Nanobody variants against sarcosine oxidase subunit gamma

The target was sarcosine oxidase subunit gamma from Alphaproteobacteria.

Target sequence: MDAPASAGDWRYTAQGGRSEATFWGQGERPMMRLRCPADRRGVILSLPESGLPRPLVTIRTETTTRTLAMQPAGGEMILALGTEDALLDAMALSKGRFAVETQGLPPLIVPSWAEISRVIEDCR

Starting nanobody, numbered sequentially along the chain: EVQLVESGGGLVQPGRSLTLSCAASGFTIYNNPMGWYRQAPGKQRELVAAIGPDYTKYADSVKGRFTISRDNAKNSIYLQMNSLRPEDTALYYCAALDESKNRAYWGQGTQVTVSS

Predicted starting complex, target first:
Amino acid sequence: MDAPASAGDWRYTAQGGRSEATFWGQGERPMMRLRCPADRRGVILSLPESGLPRPLVTIRTETTTRTLAMQPAGGEMILALGTEDALLDAMALSKGRFAVETQGLPPLIVPSWAEISRVIEDCR
Amino acid sequence: EVQLVESGGGLVQPGRSLTLSCAASGFTIYNNPMGWYRQAPGKQRELVAAIGPDYTKYADSVKGRFTISRDNAKNSIYLQMNSLRPEDTALYYCAALDESKNRAYWGQGTQVTVSS
């Protein structure tokens, strides 16, 4: 559990009925976000632009592997997960980290810190 | 039909202990990830502890005081809560991830109240 994932840390913000957890990498680069919009329609996962129009992302936890298509939006790549999507629970209940493998980007191994489950529960 | 049923809540004085139980039926818990969440009045639900195939993890606010455990023979998980504080007062929920069906299940909750 203790081995560090990719260098960085999650930071949580909430404002205007919206909340967000951002994993900040070295050099204060945002590497991943989970967002709960004000209308709580779904949890939005954001990643840096990959240079591909519809990259696939694979999320691997101890018990789950899911591959999903992302789309470009506003200088980043996004996908939306329904608020009851079991992938959200797989991330929240994972040991200490999970992998995010995106076409066109270096692999990212993020810690499963409280900020993740906090944003998920904000949307529920 | 899958059900998770929590029990063991109650009113206790600060500093005392309680054990919560979550019994599962309709699926075998075995190595599926499971967890305890809690929701205090006026607050969002928060993850308290999780257990998976070969790990446990805890919220910082409960580390050293709470222990999650699993008994596969009884198809149940437990939360041992020691050194209880008024801020632990909440409705405690059990959750389970059934990976084979890509579904999460939630119980109805058991109330824990810590007050003098």

All structures and binding outcomes here were computed, and none was checked by experiment.

Trial 1, p.Leu97Val in the binder's CDR3, was predicted to be tolerated, ranking about level with the starting design. Leucine had packed against target Ala86 and Ala90, whereas the shorter valine met target Asp89, and binder Leu47 gained contact with target Leu93. The gains and losses may have cancelled out. The starting design remained the reference, the running best on which each new mutation was made.

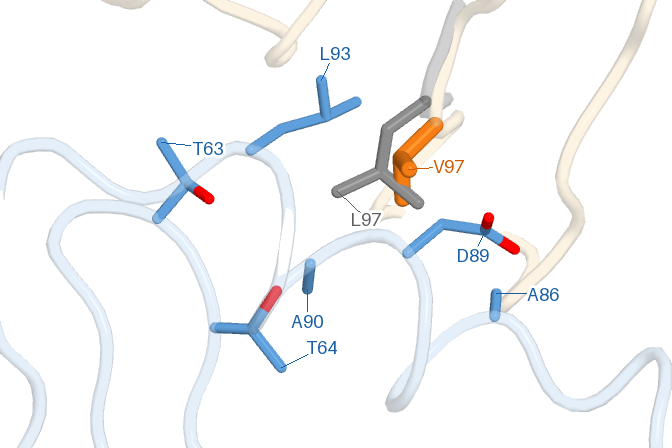
The p.Leu97Val site, with the old side chain in gray, the new one in orange and target residues, including Ala86, Asp89 and Ala90, in blue. These views use one predicted model apiece and draw its polar contacts as dashes; the text counts only contacts that most of the models share.

In trial 2, p.Tyr55Arg in CDR2 ranked far worse. The tyrosine had rested against target Glu62, Leu93, Ser94 and Lys95 and hydrogen-bonded to the Leu93 backbone. With arginine, the binder could not be placed reliably. A flexible, charged chain was probably a poor substitute for the flat ring, especially near the target's lysine.

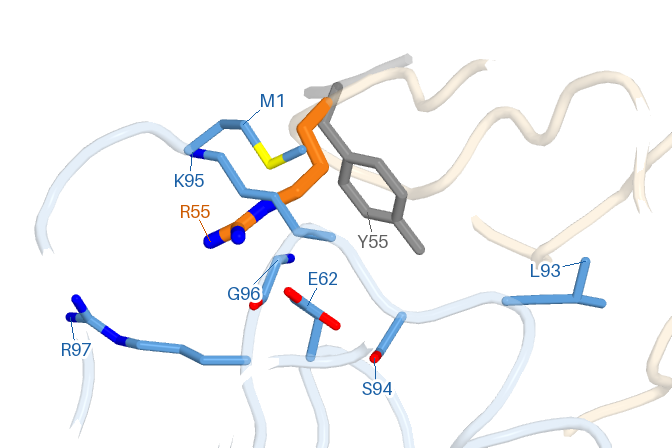
Mutation p.Tyr55Arg overlaid on the reference pose, with target Glu62, Leu93, Ser94 and Lys95.

Trial 3 introduced p.Ala50Met in CDR2, which the calculation strongly disfavored. Alanine's methyl group had sat against target Leu93, and the methionine variant gave no dependable binding geometry. This suggested too little room there for a long side chain, even a hydrophobic one.

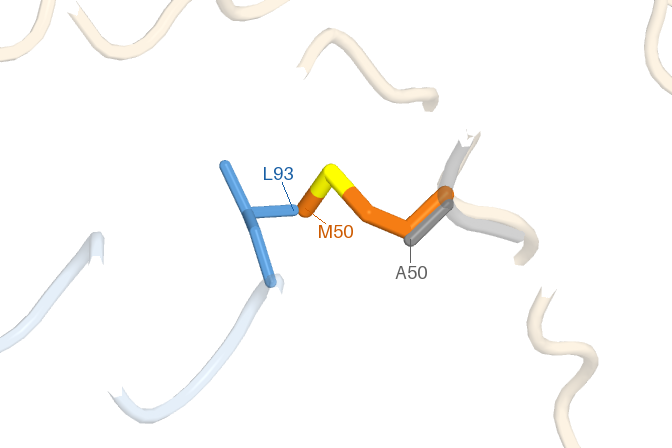
Mutation p.Ala50Met superimposed on the reference pose, beside target Leu93.

The CDR3 mutation p.Arg103Phe, in trial 4, was predicted to weaken binding greatly. Arginine had only grazed target Ala86, yet its replacement left the arrangement of the complex uncertain. So slight a contact did not explain so large a loss.

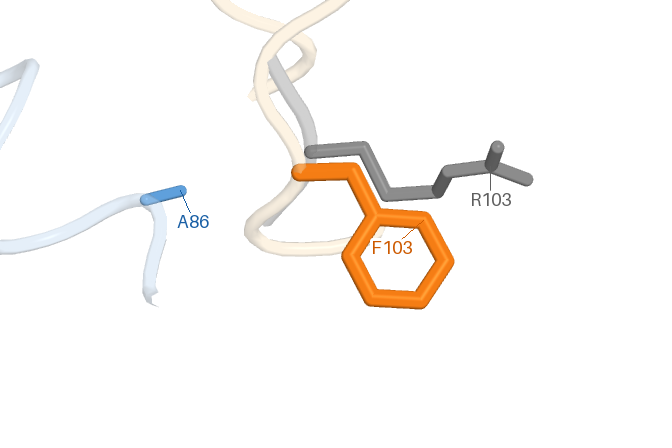
The p.Arg103Phe site with target Ala86.

In trial 5, p.Lys57Val in CDR2 ranked far below the reference. Lysine had hydrogen-bonded to the backbones of target Ala92, Ser94 and Ser112 and to the Ser112 side chain, while lying against Leu93. No trustworthy complex emerged with valine, whose short, nonpolar side chain could donate none of those bonds, a likely reason for the drop.

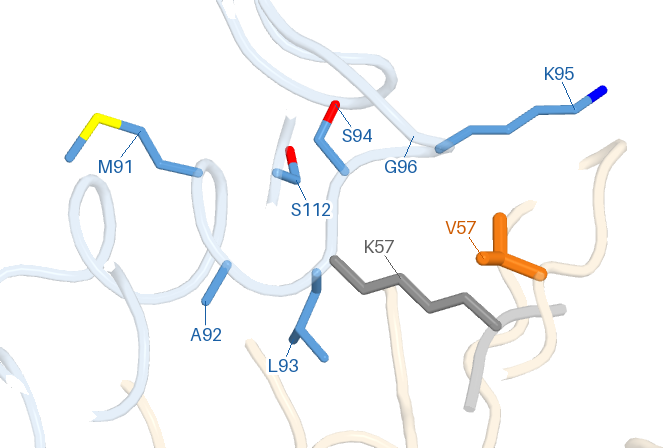
Target Ala92, Leu93, Ser94 and Ser112 around p.Lys57Val.

Trial 6, p.Asp54Tyr in CDR2, was predicted to be damaging. Aspartate had made marginal contact with target Lys95, and tyrosine found no consistent partner. The mutation may have removed a weak attraction between opposite charges without adding useful packing. The starting design was still the reference.

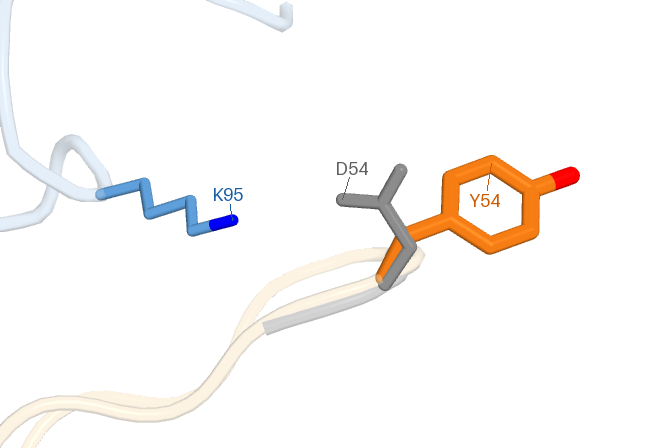
The p.Asp54Tyr site with target Lys95.

Trial 7, p.Ala104Ile in CDR3, was predicted to strengthen binding and became the reference. Both side chains packed against target Asp89, but isoleucine offered more nonpolar surface. Elsewhere, binder Leu47 met target Leu93, and binder Asn102 settled against target Ala86 and hydrogen-bonded to its backbone. The branched side chain may have steadied CDR3 in a position that suited its neighbors.

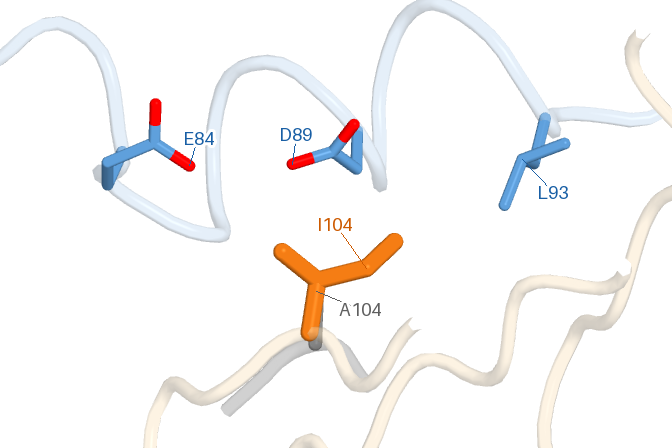
Mutation p.Ala104Ile among target Glu84, Asp89 and Leu93.

In trial 8, p.Lys57Tyr in CDR2 was heavily disfavored by the calculation. The reference lysine had touched target Leu93 and Ser94 and donated hydrogen bonds to Ser112 and the Ala92 and Ser94 backbones. The tyrosine variant had no well-defined placement. Taken with the valine result, this suggested that the site needed lysine's slender reach and charged tip, which a rigid ring with a hydroxyl could not reproduce.

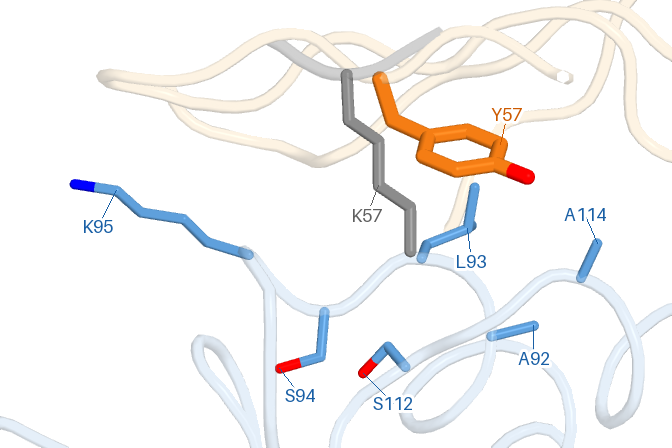
The p.Lys57Tyr site with target Ala92, Leu93, Ser94 and Ser112.

Trial 9 made p.Tyr55Pro in CDR2, which ranked much lower. Tyrosine's packing against target Glu62 and Leu93 through Lys95, and its bond to the Leu93 backbone, gave way to an unreliable model. Like arginine, proline lacked the aromatic ring and hydroxyl, and its constrained backbone may also have distorted the loop.

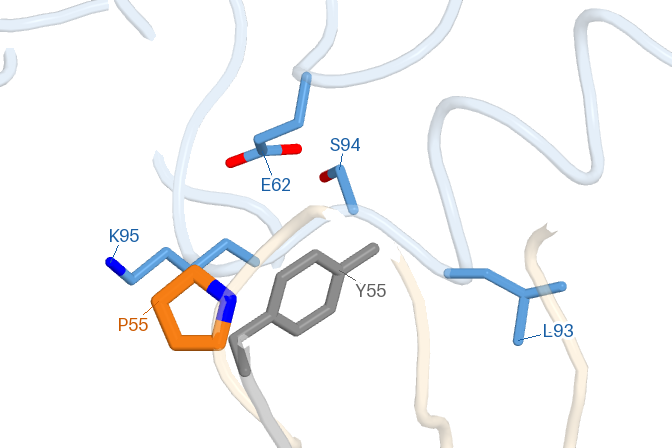
Mutation p.Tyr55Pro laid onto the reference pose, with target Glu62, Leu93, Ser94 and Lys95.

In trial 10, p.Pro33Leu in CDR1 ranked higher and was carried forward alongside Ile104. Leucine kept proline's partners, target Thr63 and Leu93, and plausibly filled the space between them better. New hydrogen bonds joined binder Tyr37 to target Asp89, binder Gln44 to the target Arg118 backbone, and binder Asn102 to target Asp85. Binder Leu47 and Asn102 lost their packing against target Ser117 and Ala86, respectively, suggesting a small shift across the interface.

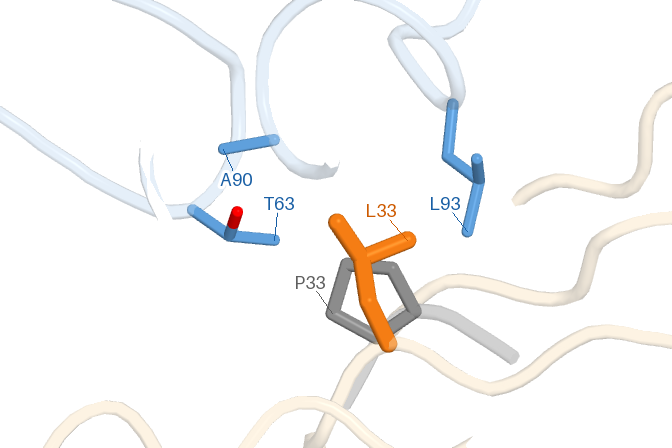
Target Thr63, Ala90 and Leu93 around p.Pro33Leu.

Trial 11, p.Leu33Asn at the same CDR1 position, was predicted to be severely damaging. Leucine had lain against target Thr63 and Leu93, while asparagine yielded no credible complex. Since the two side chains are similar in size, the likely cost was placing a polar amide against a largely nonpolar patch.

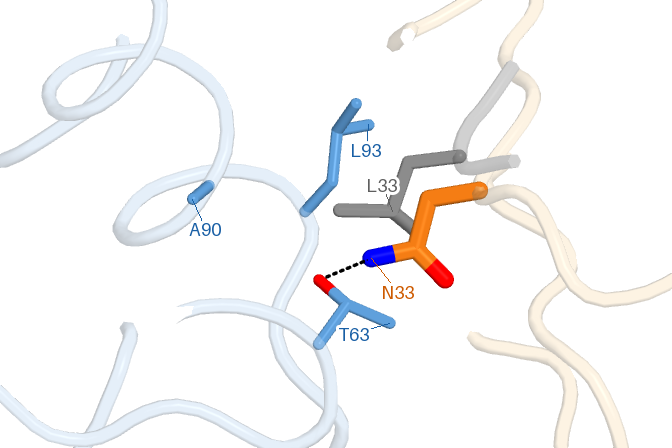
The p.Leu33Asn site with target Thr63, Ala90 and Leu93.

With p.Leu97Asp in CDR3, trial 12 ranked far worse. Leucine had covered Ala86, Asp89 and Ala90 on a target helix, and the variant could not be positioned with confidence. Aspartate probably gave up hydrophobic packing while bringing a negative charge close to target Asp89.

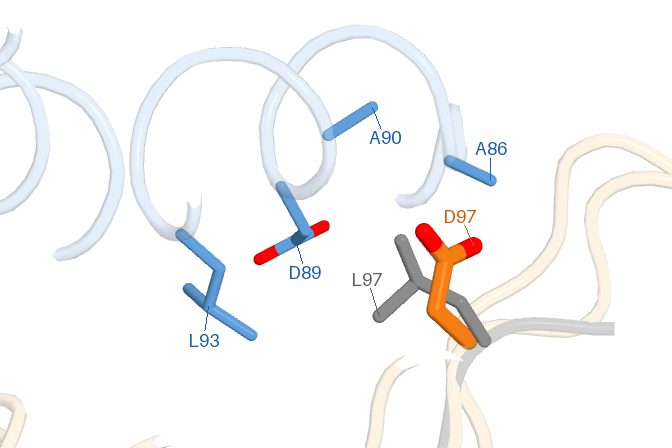
Mutation p.Leu97Asp overlaid on the reference pose, with target Ala86, Asp89 and Ala90.

Trial 13, p.Ile104Leu in CDR3, was predicted to weaken binding. In this reference, isoleucine touched both target Glu84 and Asp89, but leucine kept only Asp89. Binder Tyr37 and Gln44 lost their hydrogen bonds to target Asp89 and the Arg118 backbone, and binder Lys57 no longer rested on target Leu93. As the two residues are isomers, the position of the branch seemed to matter.

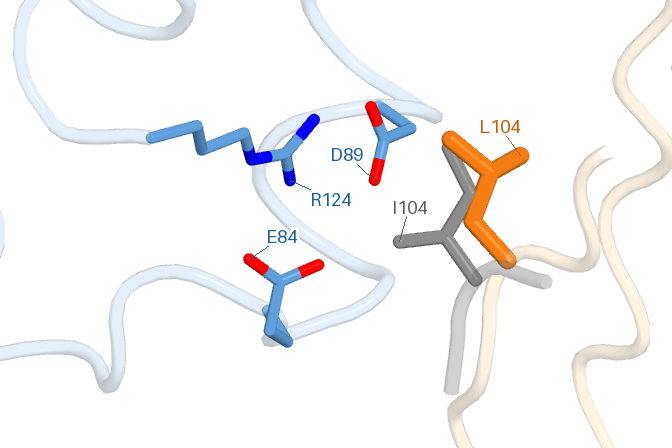
Mutation p.Ile104Leu among target Glu84, Asp89 and Arg124.

Trial 14 applied p.Arg103Phe to the reference carrying Leu33 and Ile104, and it ranked far lower. Arginine had brushed target Glu84 and Ala86, and phenylalanine brushed only Ala86. Binder Tyr37 lost its packing against target Glu121, and binder Asp54 came near the similarly charged target Glu62. Losing a positive charge beside an acidic stretch of the target may have contributed, though the direct contacts explained little.

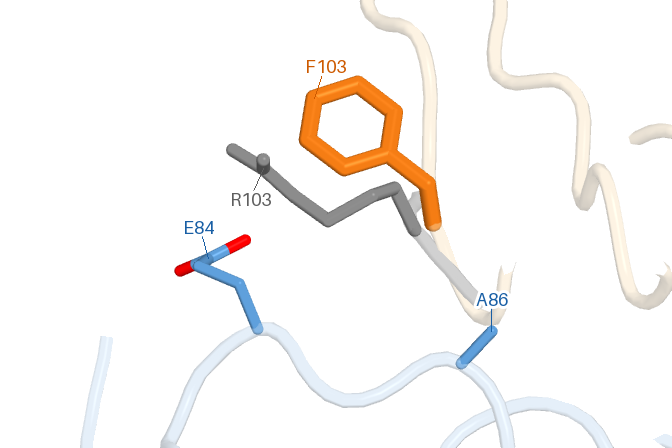
The p.Arg103Phe site with target Glu84 and Ala86.

In trial 15, p.Ile104Phe in CDR3 was strongly disfavored by the calculation. The ring retained contact with target Asp89 and reached Leu93, but left Glu84. The hydrogen bonds from binder Tyr37 and Gln44 disappeared as in trial 13, and binder Leu97 came off target Asp89. Accommodating the ring appeared to disturb the surrounding interface.

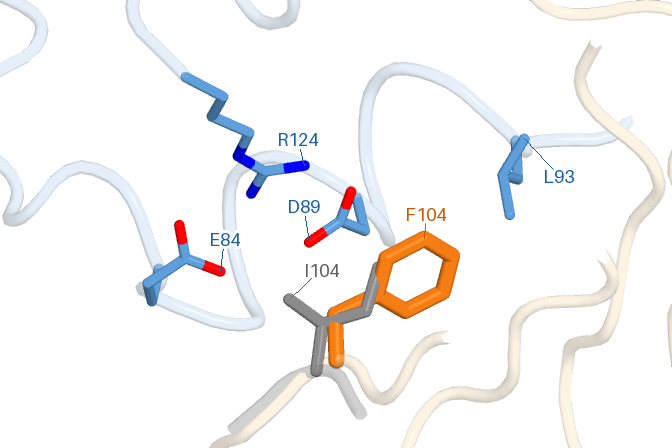
Target Glu84, Asp89, Leu93 and Arg124 around p.Ile104Phe.

The CDR3 mutation p.Leu97Ile, in trial 16, was predicted to be advantageous and joined Leu33 and Ile104 in the reference. Isoleucine held on to target Ala86 and Asp89 but not Ala90. Binder Asn102 gained packing against target Asp85, while binder Trp106 lost a hydrogen bond to target Glu84. These exchanges did not clearly explain the gain. Branching next to the backbone may have helped when combined with leucine's bulk, since the smaller valine had made little difference in the starting design.

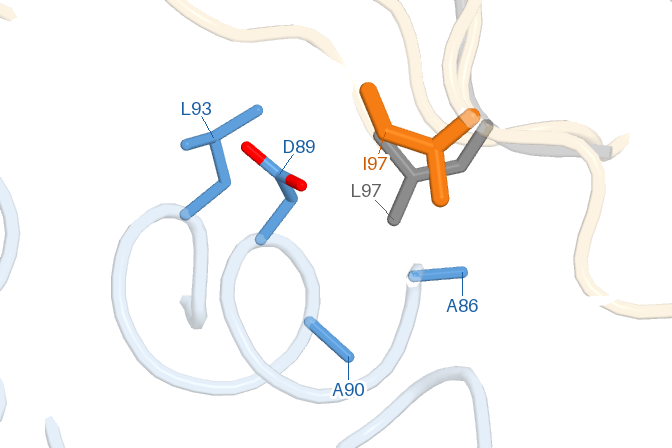
Mutation p.Leu97Ile among target Ala86, Asp89, Ala90 and Leu93.

In trial 17, p.Arg103Leu in CDR3 ranked worse. Of arginine's faint contacts with target Glu84 and Ala86, only the latter survived, and binder Asn102 lost its packing against target Asp85. As with phenylalanine, a nonpolar residue may have forfeited a longer-range attraction to the target's acidic side chains.

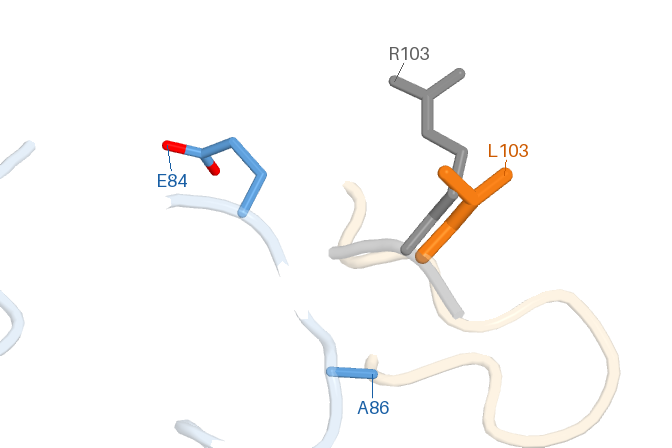
The p.Arg103Leu site with target Glu84 and Ala86.

Trial 18 introduced p.Ile104His in CDR3, which was predicted to weaken binding sharply. Isoleucine packed against target Glu84 in the current reference, and the histidine variant had no reliable orientation on the target. A flat, polar ring was probably a poor match for a space that suited a compact aliphatic group.

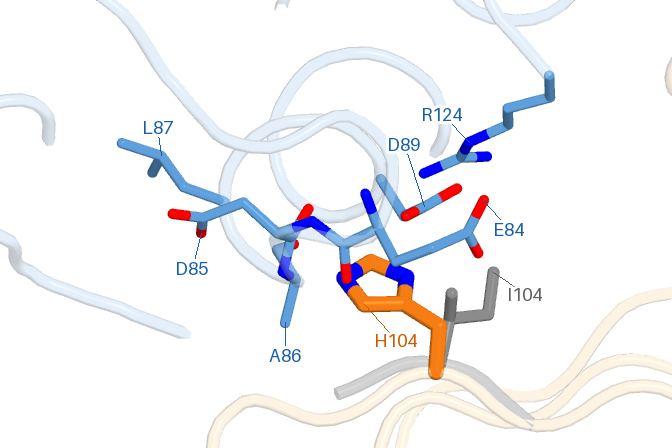
Mutation p.Ile104His superimposed on the reference pose, with target Glu84, Asp85, Ala86 and Asp89.

In trial 19, p.Ile104Tyr ranked far below the reference. Where isoleucine had met target Glu84, tyrosine left the complex too uncertain to assign contacts. Because nonpolar phenylalanine had also fared badly, ring shape and bulk seemed a likelier cause than polarity alone.

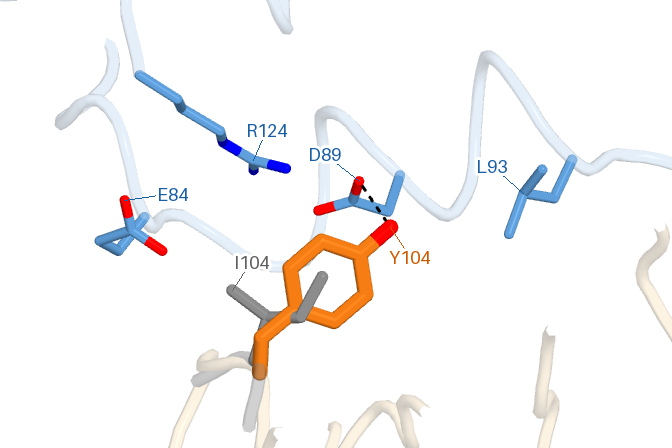
Target Glu84, Asp89, Leu93 and Arg124 around p.Ile104Tyr.

The best design overall came from trial 16. It carried p.Pro33Leu, p.Leu97Ile and p.Ala104Ile, ranked far higher than the start and had a confidently predicted interface.

Final nanobody: EVQLVESGGGLVQPGRSLTLSCAASGFTIYNNLMGWYRQAPGKQRELVAAIGPDYTKYADSVKGRFTISRDNAKNSIYLQMNSLRPEDTALYYCAAIDESKNRIYWGQGTQVTVSS

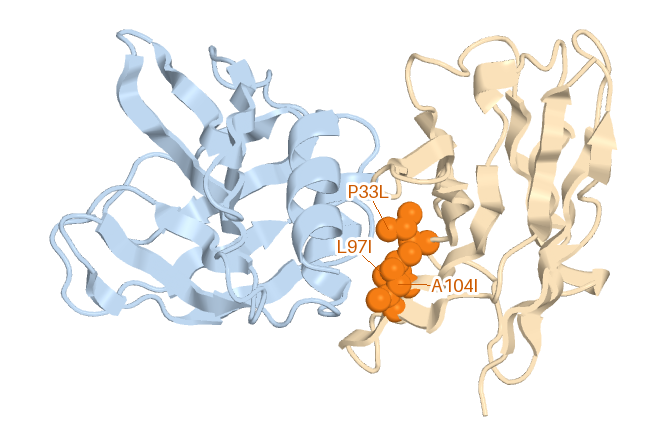
The whole final complex, with the target in pale blue, the binder in pale orange and the side chains changed from the start (Leu33, Ile97 and Ile104) as orange spheres.

The predictions favored a binder that surrounded target Leu93 with nonpolar side chains, namely Leu33, Leu47 and a small Ala50. Beside them, the binder's aromatic Tyr55 and long, positive Lys57 hydrogen-bonded to the target backbone, and neither accepted the replacements tried. Along target Glu84 to Asp89, the calculation preferred isoleucine at binder positions 97 and 104, and arginine at 103 despite its minimal contact.

Unmutated binder residues supplied further polar contacts in the final model. Glu99 hydrogen-bonded to target Thr64, and Asn102 to target Arg66, Asp85 and the Ala86 backbone. In the framework, Gln44 bonded to target Asp122 and the Arg118 backbone, while Arg45 formed a salt bridge with target Glu121, against which binder Tyr37 also packed.

On the binder, the predictions argued against a polar amide at 33, a long side chain at 50, a negative charge at 97, nonpolar replacements at 103, and leucine or an aromatic ring at 104. They favored keeping Asp54, Tyr55 and Lys57 intact and fitting branched aliphatic side chains at 33, 97 and 104.